# A nanobody interface on the PB1 domain of IAA19

The target is the PB1 domain of IAA19, an auxin-responsive protein of Arabidopsis thaliana. The site considered here spans strands, loops and a helix, and mixes acidic side chains with exposed hydrophobic ones. The binder is a 120-residue nanobody (VHH).

Target sequence: LGYVKVSMDGVPYLRKMDLGSSQGYDDLAFALDKLFGFRGIGVALKDGDNCEYVTIYEDKDGDWMLAGDVPWGMFLESCKRLRIMKRSD

Starting nanobody sequence: QVQLQESGGGLVQAGGSLRLSCAASGRTDSIKYYAWFRQTPGKEREFVAAISSTGIRTLYADSVKGRLTISRGNAKNTVSLQMNVLKPDDTAVYYCAAIAKRYIISTWYWGQGTQVTVSS

Backbone model:
């Protein structure tokens, strides 16, 4: 449970964060916002979000998953890296 | 589509044990995790335990750690929840669940539930 790399679409640099310091998805969303200058980053649950960005993660199997789709503990156990992805449209 | 059927629920005295089973059918090749949740009347479903489809990774809610064990069953496409040292607080409807994945899209499937009642 070390640091994970975090990328954001449209941003030319990567950041790192310690997932173990977050207490859940609300904390994660705030931490991600802070890392990238408070741009209003959200963690979307499926088709209902209002955010310009959606947070996805690559798990230990190489699968990309939506942050928020699984219980927090499952996310912590499996997350290798995060991507704050701009919603296409 | 995935169908899940629980079995093994019932009445047990405090300190006793039960083993729940769940059989999955349908398009099971896309399942990434199996899980157990439980629900008492008037409350939201509570996560209990999860296991990866390969059986290698497991996770438990703090409230059940050390007492409940999730494992892949002997039969293909089954998962079990061994429940030991049961407490009245463990009384709930237990639901088998599976998360299936296609690209980044995840779908949760749920069983009908099986009642576990722990008497003091």
């Amino acid at each position: 449970l070390g640091y994970v790399k975090v990328s954001m679409d449209g941003v030319p640099y990567l950041r790192k964060m310690d997932l173990g310091s977050s207490q859940g998805y609300d904390d994660l969303a705030f931490a991600l916002d802070k890392l990238f200058g408070f741009r209003g980053i959200g963690v979307a649950l499926k088709d209902g979000d209002n955010c310009e960005y959606v947070t996805i993660y690559e798990d230990k199997d190489g699968d990309w998953m939506l942050a928020g789709d699984v219980p927090w503990g499952m996310f912590l156990e499996s997350c290798k890296r995060l991507r704050i992805m701009k919603r296409s449209d | 589509q995935v169908q899940l059927q629980e079995s093994g629920g019932g009445l047990v005295q405090a300190g006793g044990s039960l083993r729940l089973s769940c059989a999955a059918s349908g398009r099971t090749d896309s399942i990434k995790y199996y899980a157990w949740f439980r629900q008492t009347p008037g409350k939201e479903r509570e996560f209990v335990a999860a296991i990866s489809s390969t059986g290698i990774r497991t996770l438990y809610a703090d409230s059940v750690k050390g007492r409940l064990t999730i494992s892949r069953g002997n039969a293909k496409n089954t998962v079990s929840l061994q429940m030991n040292v049961l407490k009245p607080d463990d009384t709930a409807v237990y639901y088998c669940a599976a998360i299936a994945k296609r690209y980044i899209i995840s779908t949760w499937y749920w069983g009908q539930g099986t009642q576990v009642t722990v008497s003091s």

All structures and effects on binding described here are computed predictions, not measurements. Residues are numbered sequentially along each chain, not by an antibody scheme. Each mutant is compared with its parent, the best design up to that point.

In the starting model, K32 of the binder's CDR1 forms salt bridges with target D59, D61 and D63, and R57 of CDR2 pairs with target D61 and E77. Binder Y33, A50 and L59 gather around target M74. In CDR3, K101, I104, S106 and W108 lie along the target segment from D63 to P71.

## The acidic cluster and the neighbouring strand

Predicted engagement of the target wanes in the L59->K/S106->N mutant, and the starting design remains the parent. Binder K59 rests against target G73 and M74, as the leucine does. Binder N106 retains the hydrogen bond to target D69 and also reaches the backbone of L66. Nearby, however, binder W108 loses its bond to the D69 backbone and I104 moves from target W64 to I56 and M85, while binder R57 releases target E77. The larger asparagine may displace CDR3, or lysine may suit a nonpolar surface poorly; the pair does not separate these possibilities.

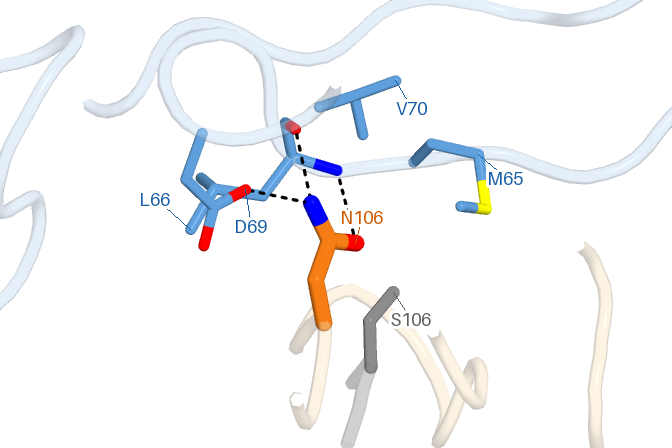
S106->N beside target M65, L66, D69 and V70, with the old side chain in gray, the new one in orange and target residues in blue. Here and below, any dashes link polar atoms that lie close in one sampled model; the discussion ignores those that don't recur across predictions.

When the binder is changed by K32->Y/K101->N, severe impairment of binding is predicted. In the parent, K32 sits among the target's aspartates, while K101 lies against target D63 and M65 and hydrogen-bonds to the backbone of W64. The mutant cannot be placed reliably, so its contacts are unknown. Removing two positive charges from a surface that faces clustered carboxylates is a plausible cause.

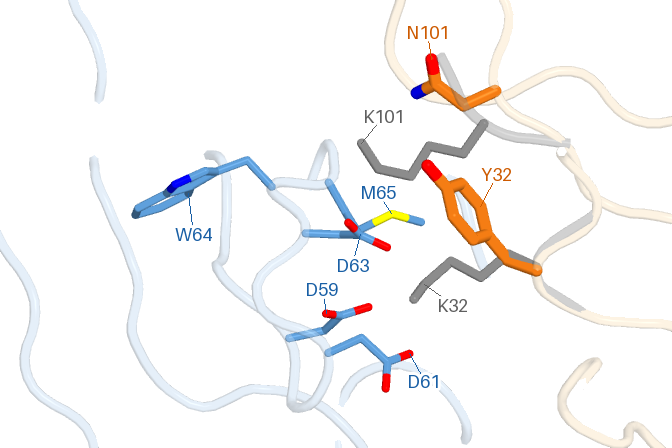
K32->Y/K101->N, laid onto the parent's pose, with target D59, D61, D63, W64 and M65.

K32->R/Y33->W is likely a major setback. No dependable pose emerges to show what becomes of the K32 salt bridges or of the contact between binder Y33 and target M74. Because arginine preserves the positive charge, charge alone appears insufficient in this part of CDR1. Both replacements are larger than the originals, and either may crowd the interface.

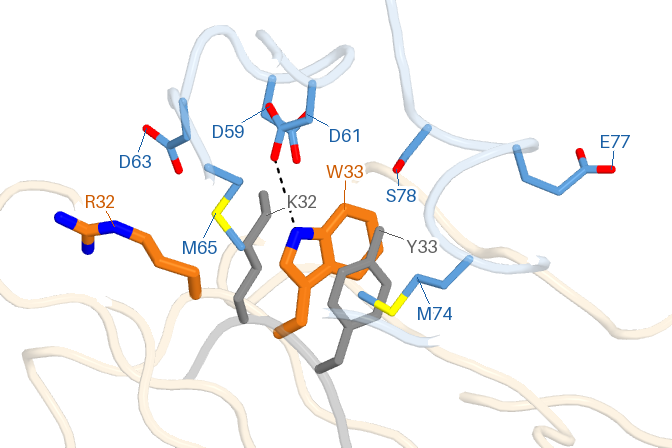
K32->R/Y33->W with target D59, D61, D63, M65 and M74.

Y33->H/I104->W is predicted to reduce binding. Binder H33 still touches target M74, W104 extends the isoleucine's contact with target W64 to include I56, and binder R57 comes to lie against target K60. These contacts do not explain the decline, although they show that touching more of the target need not improve a design.

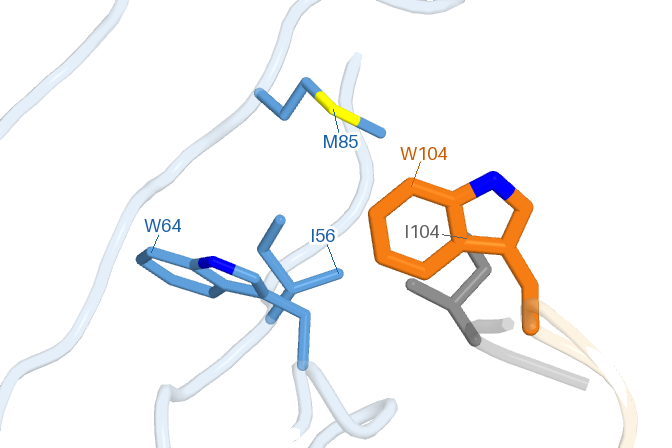
I104->W with target I56, W64 and M85.

The computed binding call for I105->R is essentially no change, and the mutation is not retained. Binder I105 has no persistent contact with the target, and the arginine only grazes target L66 and D69. The salt bridge from binder R57 to target E77 also disappears. In this pose, the added charge comes near an aspartate without pairing with it.

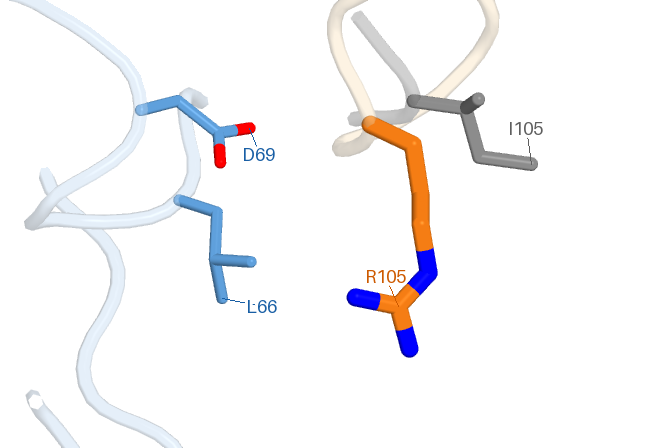
I105->R with target L66 and D69.

Modelled engagement weakens with K101->R/I104->F. Binder R101 stays against target D63 and M65 but lacks the lysine's hydrogen bond to the W64 backbone. Binder F104 spreads from target W64 onto I56 and M85. The missing bond may matter, but this is also the second unfavorable mutant with an aromatic residue at position 104, which suggests that a compact aliphatic side chain fits the strand better.

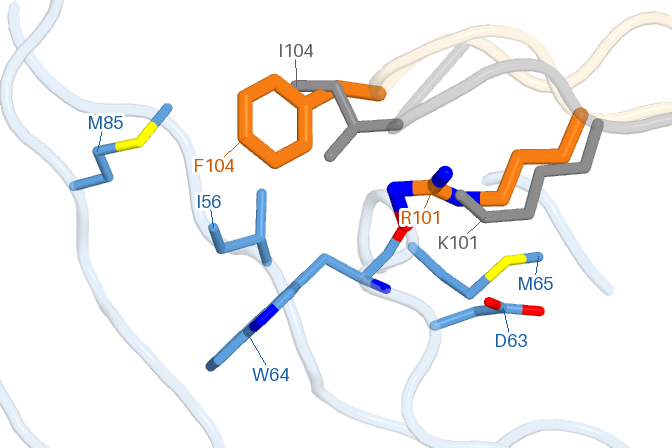
K101->R/I104->F with target I56, D63, W64, M65 and M85.

## The surface from target D69 to M74

Introducing Y33->R/R57->K leads to a large predicted impairment. The parent's Y33 covers target M74, and its R57 pairs with target D61 and E77, whereas the mutant has no trustworthy placement. Extra positive charge is therefore not automatically useful against this acidic site. Arginine may be a poor substitute for a ring beside methionine, and the shorter lysine may not reproduce the interactions of R57.

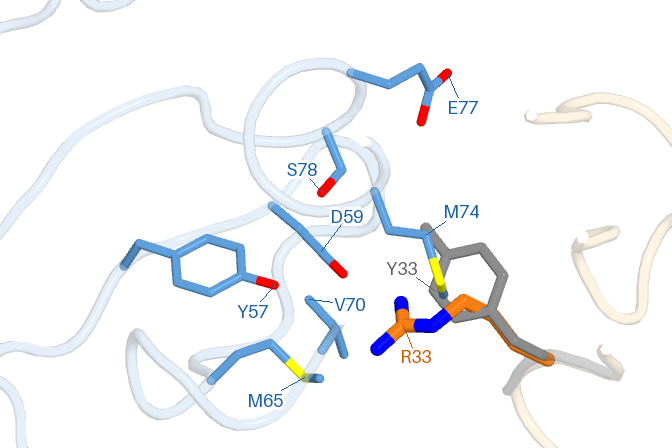
Y33->R, laid onto the parent's pose, with target D59, M65, V70, M74, E77 and S78.

S106->A/W108->F is likely an improvement, and this mutant becomes the parent. Binder A106 hydrogen-bonds to target D69 through its backbone, needing no hydroxyl. Binder F108 gives up the tryptophan's bond to the D69 backbone and lies against target V70 as well as P71.

The pose also shifts. Binder Y33 gains a hydrogen bond to target D61, and framework F47 moves from target P71 to G73 and E77. Binder A50 leaves target M74, and binder R57 leaves target E77. The smaller, less polar side chains may let the nanobody settle more comfortably, though neither mutation can be credited alone.

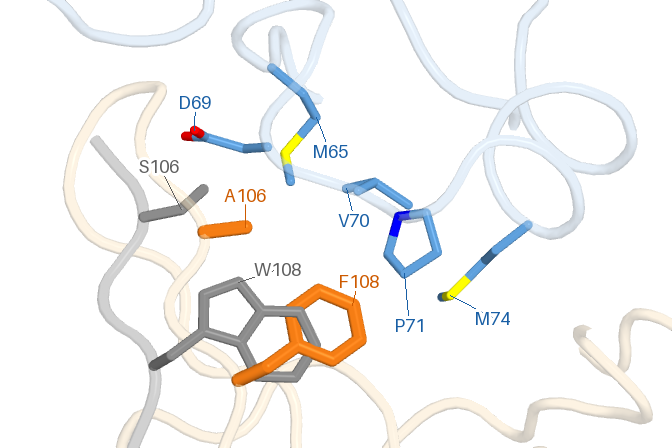
S106->A/W108->F with target M65, D69, V70, P71 and M74.

On this parent, Y33->H/I99->W is expected to reduce binding sharply. Before mutation, binder Y33 bonds to target D61 and contacts M74, which binder I99 only brushes. Afterwards, the complex is too uncertain for contacts to be assigned. Histidine may be too short to fill the tyrosine's role, and there may be no room for tryptophan at position 99.

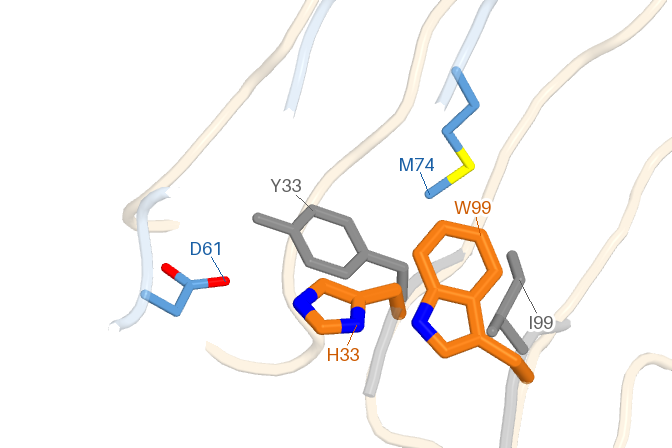
Y33->H/I99->W, laid onto the parent's pose, with target D61 and M74.

For T54->S/I105->R, the computed call is a gain in binding, and both mutations are carried forward. Neither threonine nor serine at binder position 54 makes a lasting target contact. Binder R105 keeps the contact that I105 now has with target L66 and adds a salt bridge to D69, while binder I99 settles against target M74. The salt bridge is the most evident explanation, although a contribution from S54 cannot be excluded. Since I105->R is neutral in the starting design, its value may depend on the shifted pose.

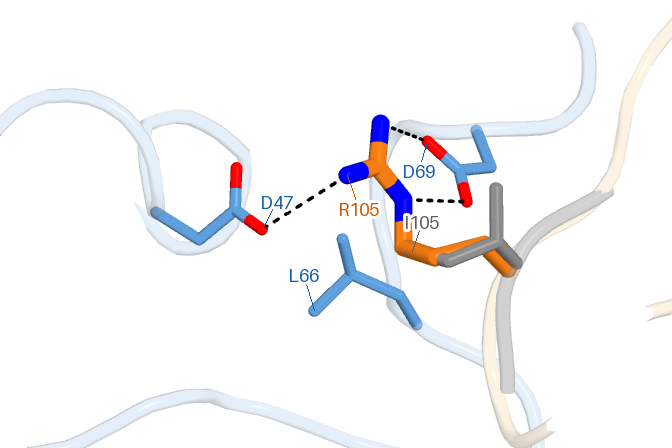
I105->R with target D47, L66 and D69.

Predicted engagement falls steeply in the Y33->I/A106->S mutant. Binder I33 maintains contact with target M74 but cannot supply the tyrosine's hydrogen bond to D61. Binder S106 keeps the backbone bond to target D69. New contacts from binder K101 to the target W64 backbone and from binder I104 to target I56 do not compensate. Loss of the tyrosine is a reasonable suspect, as every mutant lacking it fares poorly, but the restored serine may share the cost.

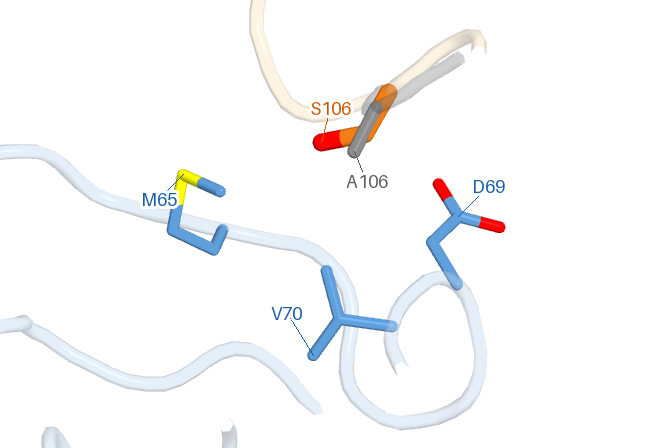
A106->S with target M65, D69 and V70.

Changing the binder by L59->A/F108->W impairs modelled binding. Binder L59 contacts target S78, whereas the alanine meets M74. Binder W108 recovers its bond to the target D69 backbone but touches P71 without V70, and binder I99 loses target M74. The result is consistent with nonpolar fit at position 108 mattering more than that hydrogen bond, although shortening the leucine could also be responsible.

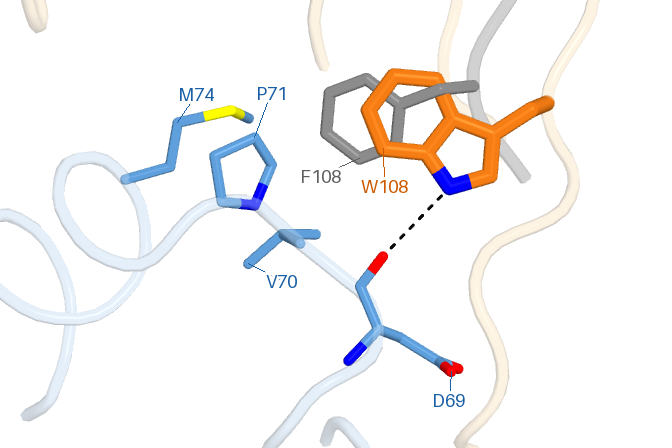
F108->W with target D69, V70, P71 and M74.

## The target's D61 and D69 loops and the interface rim

G55->T is likely an improvement, and it is incorporated into the parent. Where the glycine makes no stable contact, threonine lies against target D61 and hydrogen-bonds to it. Further hydrogen bonds appear from binder S52 to target D61, from binder Y33 to target D59, and from binder K101 to the target W64 backbone, although binder I99 withdraws from target M74. Here the gain belongs to a single mutation. A small hydroxyl-bearing side chain appears to organize a polar network around the carboxylate, perhaps also by making CDR2 less flexible.

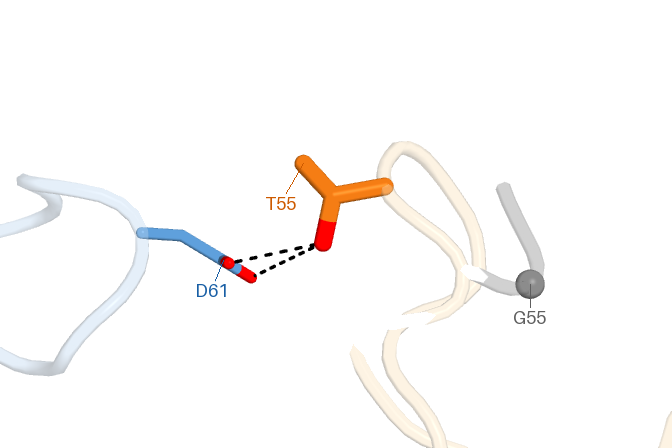
G55->T beside target D61, with the earlier binder laid onto the new pose.

A106->I is predicted to reduce binding, so the alanine stays. Binder I106 preserves the backbone bond to target D69 and adds side-chain contact with M65, D69 and V70, and binder I99 regains target M74. At the same time, binder K32 loses its contact with target M65, and binder K101 its contact with target D63. The branched side chain may act as a wedge, gaining local contact at the expense of the lysines' seating.

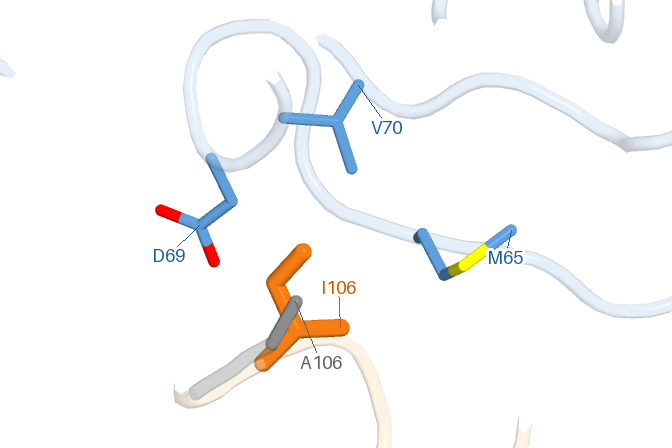
A106->I with target M65, D69 and V70.

The computed call for R57->H/Y103->R is no appreciable change, and the parent is kept. Binder R57 forms a salt bridge with target D61 and a hydrogen bond to the K60 backbone. Histidine replaces these with a hydrogen bond to D61, while binder L59 picks up contact with target K60. Either residue at binder position 103 only skims target W64. A salt bridge from position 57 thus seems dispensable in this background, at least when a polar contact remains.

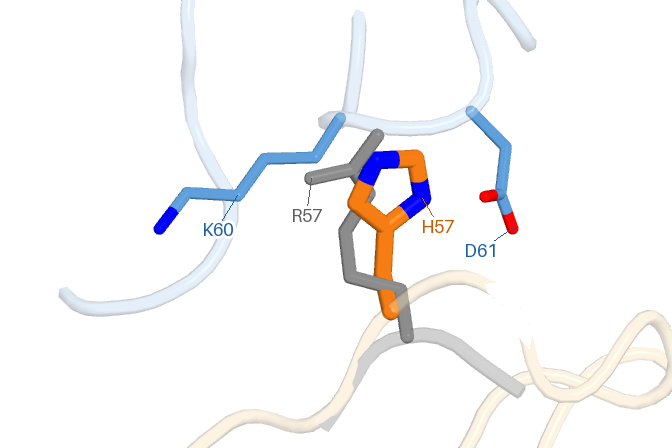
R57->H with target K60 and D61.

With Y103->R alone, predicted engagement persists much as before, and the mutation is not adopted. Arginine, like tyrosine, makes only glancing contact with target W64. This argues that the preceding double mutant does not conceal a gain cancelled by a loss.

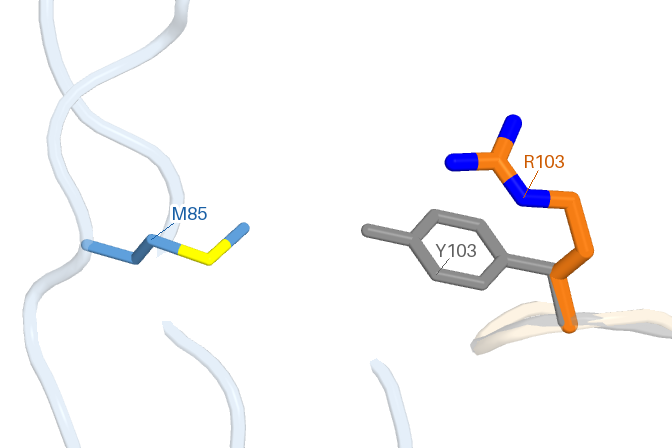
Y103->R with target M85.

When the binder is changed by I56->D, no net effect on binding is predicted, and the parent again stands. Neither side chain holds a contact with the target. Although binder T55 and R57 both engage target D61, the residue between them tolerates a negative charge, presumably because it points away.

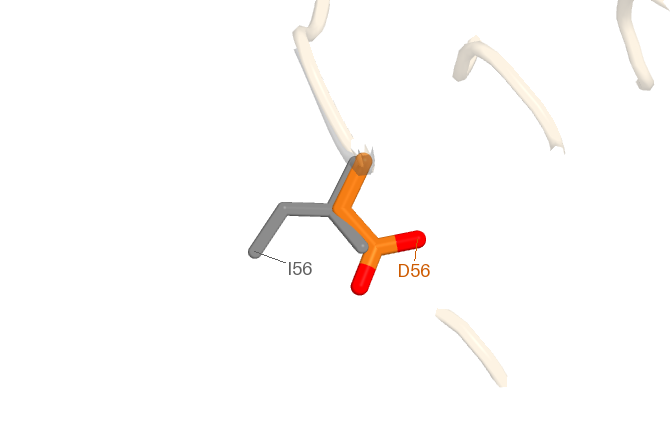
I56->D, with no target residue close enough to be drawn.

## The assembled interface

The best design overall carries T54->S/G55->T/I105->R/S106->A/W108->F. It is predicted to bind far better than the starting nanobody, and its interface is modelled with confidence.

Final nanobody sequence: QVQLQESGGGLVQAGGSLRLSCAASGRTDSIKYYAWFRQTPGKEREFVAAISSSTIRTLYADSVKGRLTISRGNAKNTVSLQMNVLKPDDTAVYYCAAIAKRYIRATFYWGQGTQVTVSS

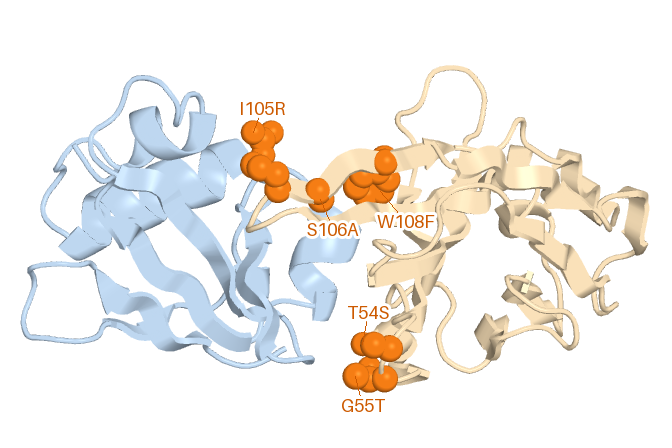
The whole final complex, with the target in pale blue, the binder in pale orange and the side chains that differ from the start as orange spheres.

At the acidic cluster of target D59, D61 and D63, the predictions favor well-placed lysines supported by hydrogen-bond donors. Binder K32 pairs with the carboxylates, K101 follows the adjoining strand, and S52, T55 and R57 converge on target D61, with histidine tolerated at binder position 57. Binder Y33 links this polar region to target M74 and is best preserved, although it is never mutated in isolation.

Along the target's strand and the following loop, the predictions favor side chains of restrained size and a complementary charge. Binder I104 lies on target I56 and W64 through L66, binder R105 pairs with target D69, and a small A106 bonds to the same aspartate through its backbone. Binder F108 covers target V70 and P71, while F37, F47 and L59 of the binder continue the nonpolar contact onto the helix. There, framework K65 pairs with target E77, though framework D62 places a like charge nearby.

The models disfavor removing the lysines at binder positions 32 and 101, replacing Y33, or enlarging A106. On the less direct evidence of double mutants, they also discourage aromatic residues at position 104 and tryptophan at 99 or 108. Positions 56 and 103 accept the substitutions tried, but offer no predicted gain.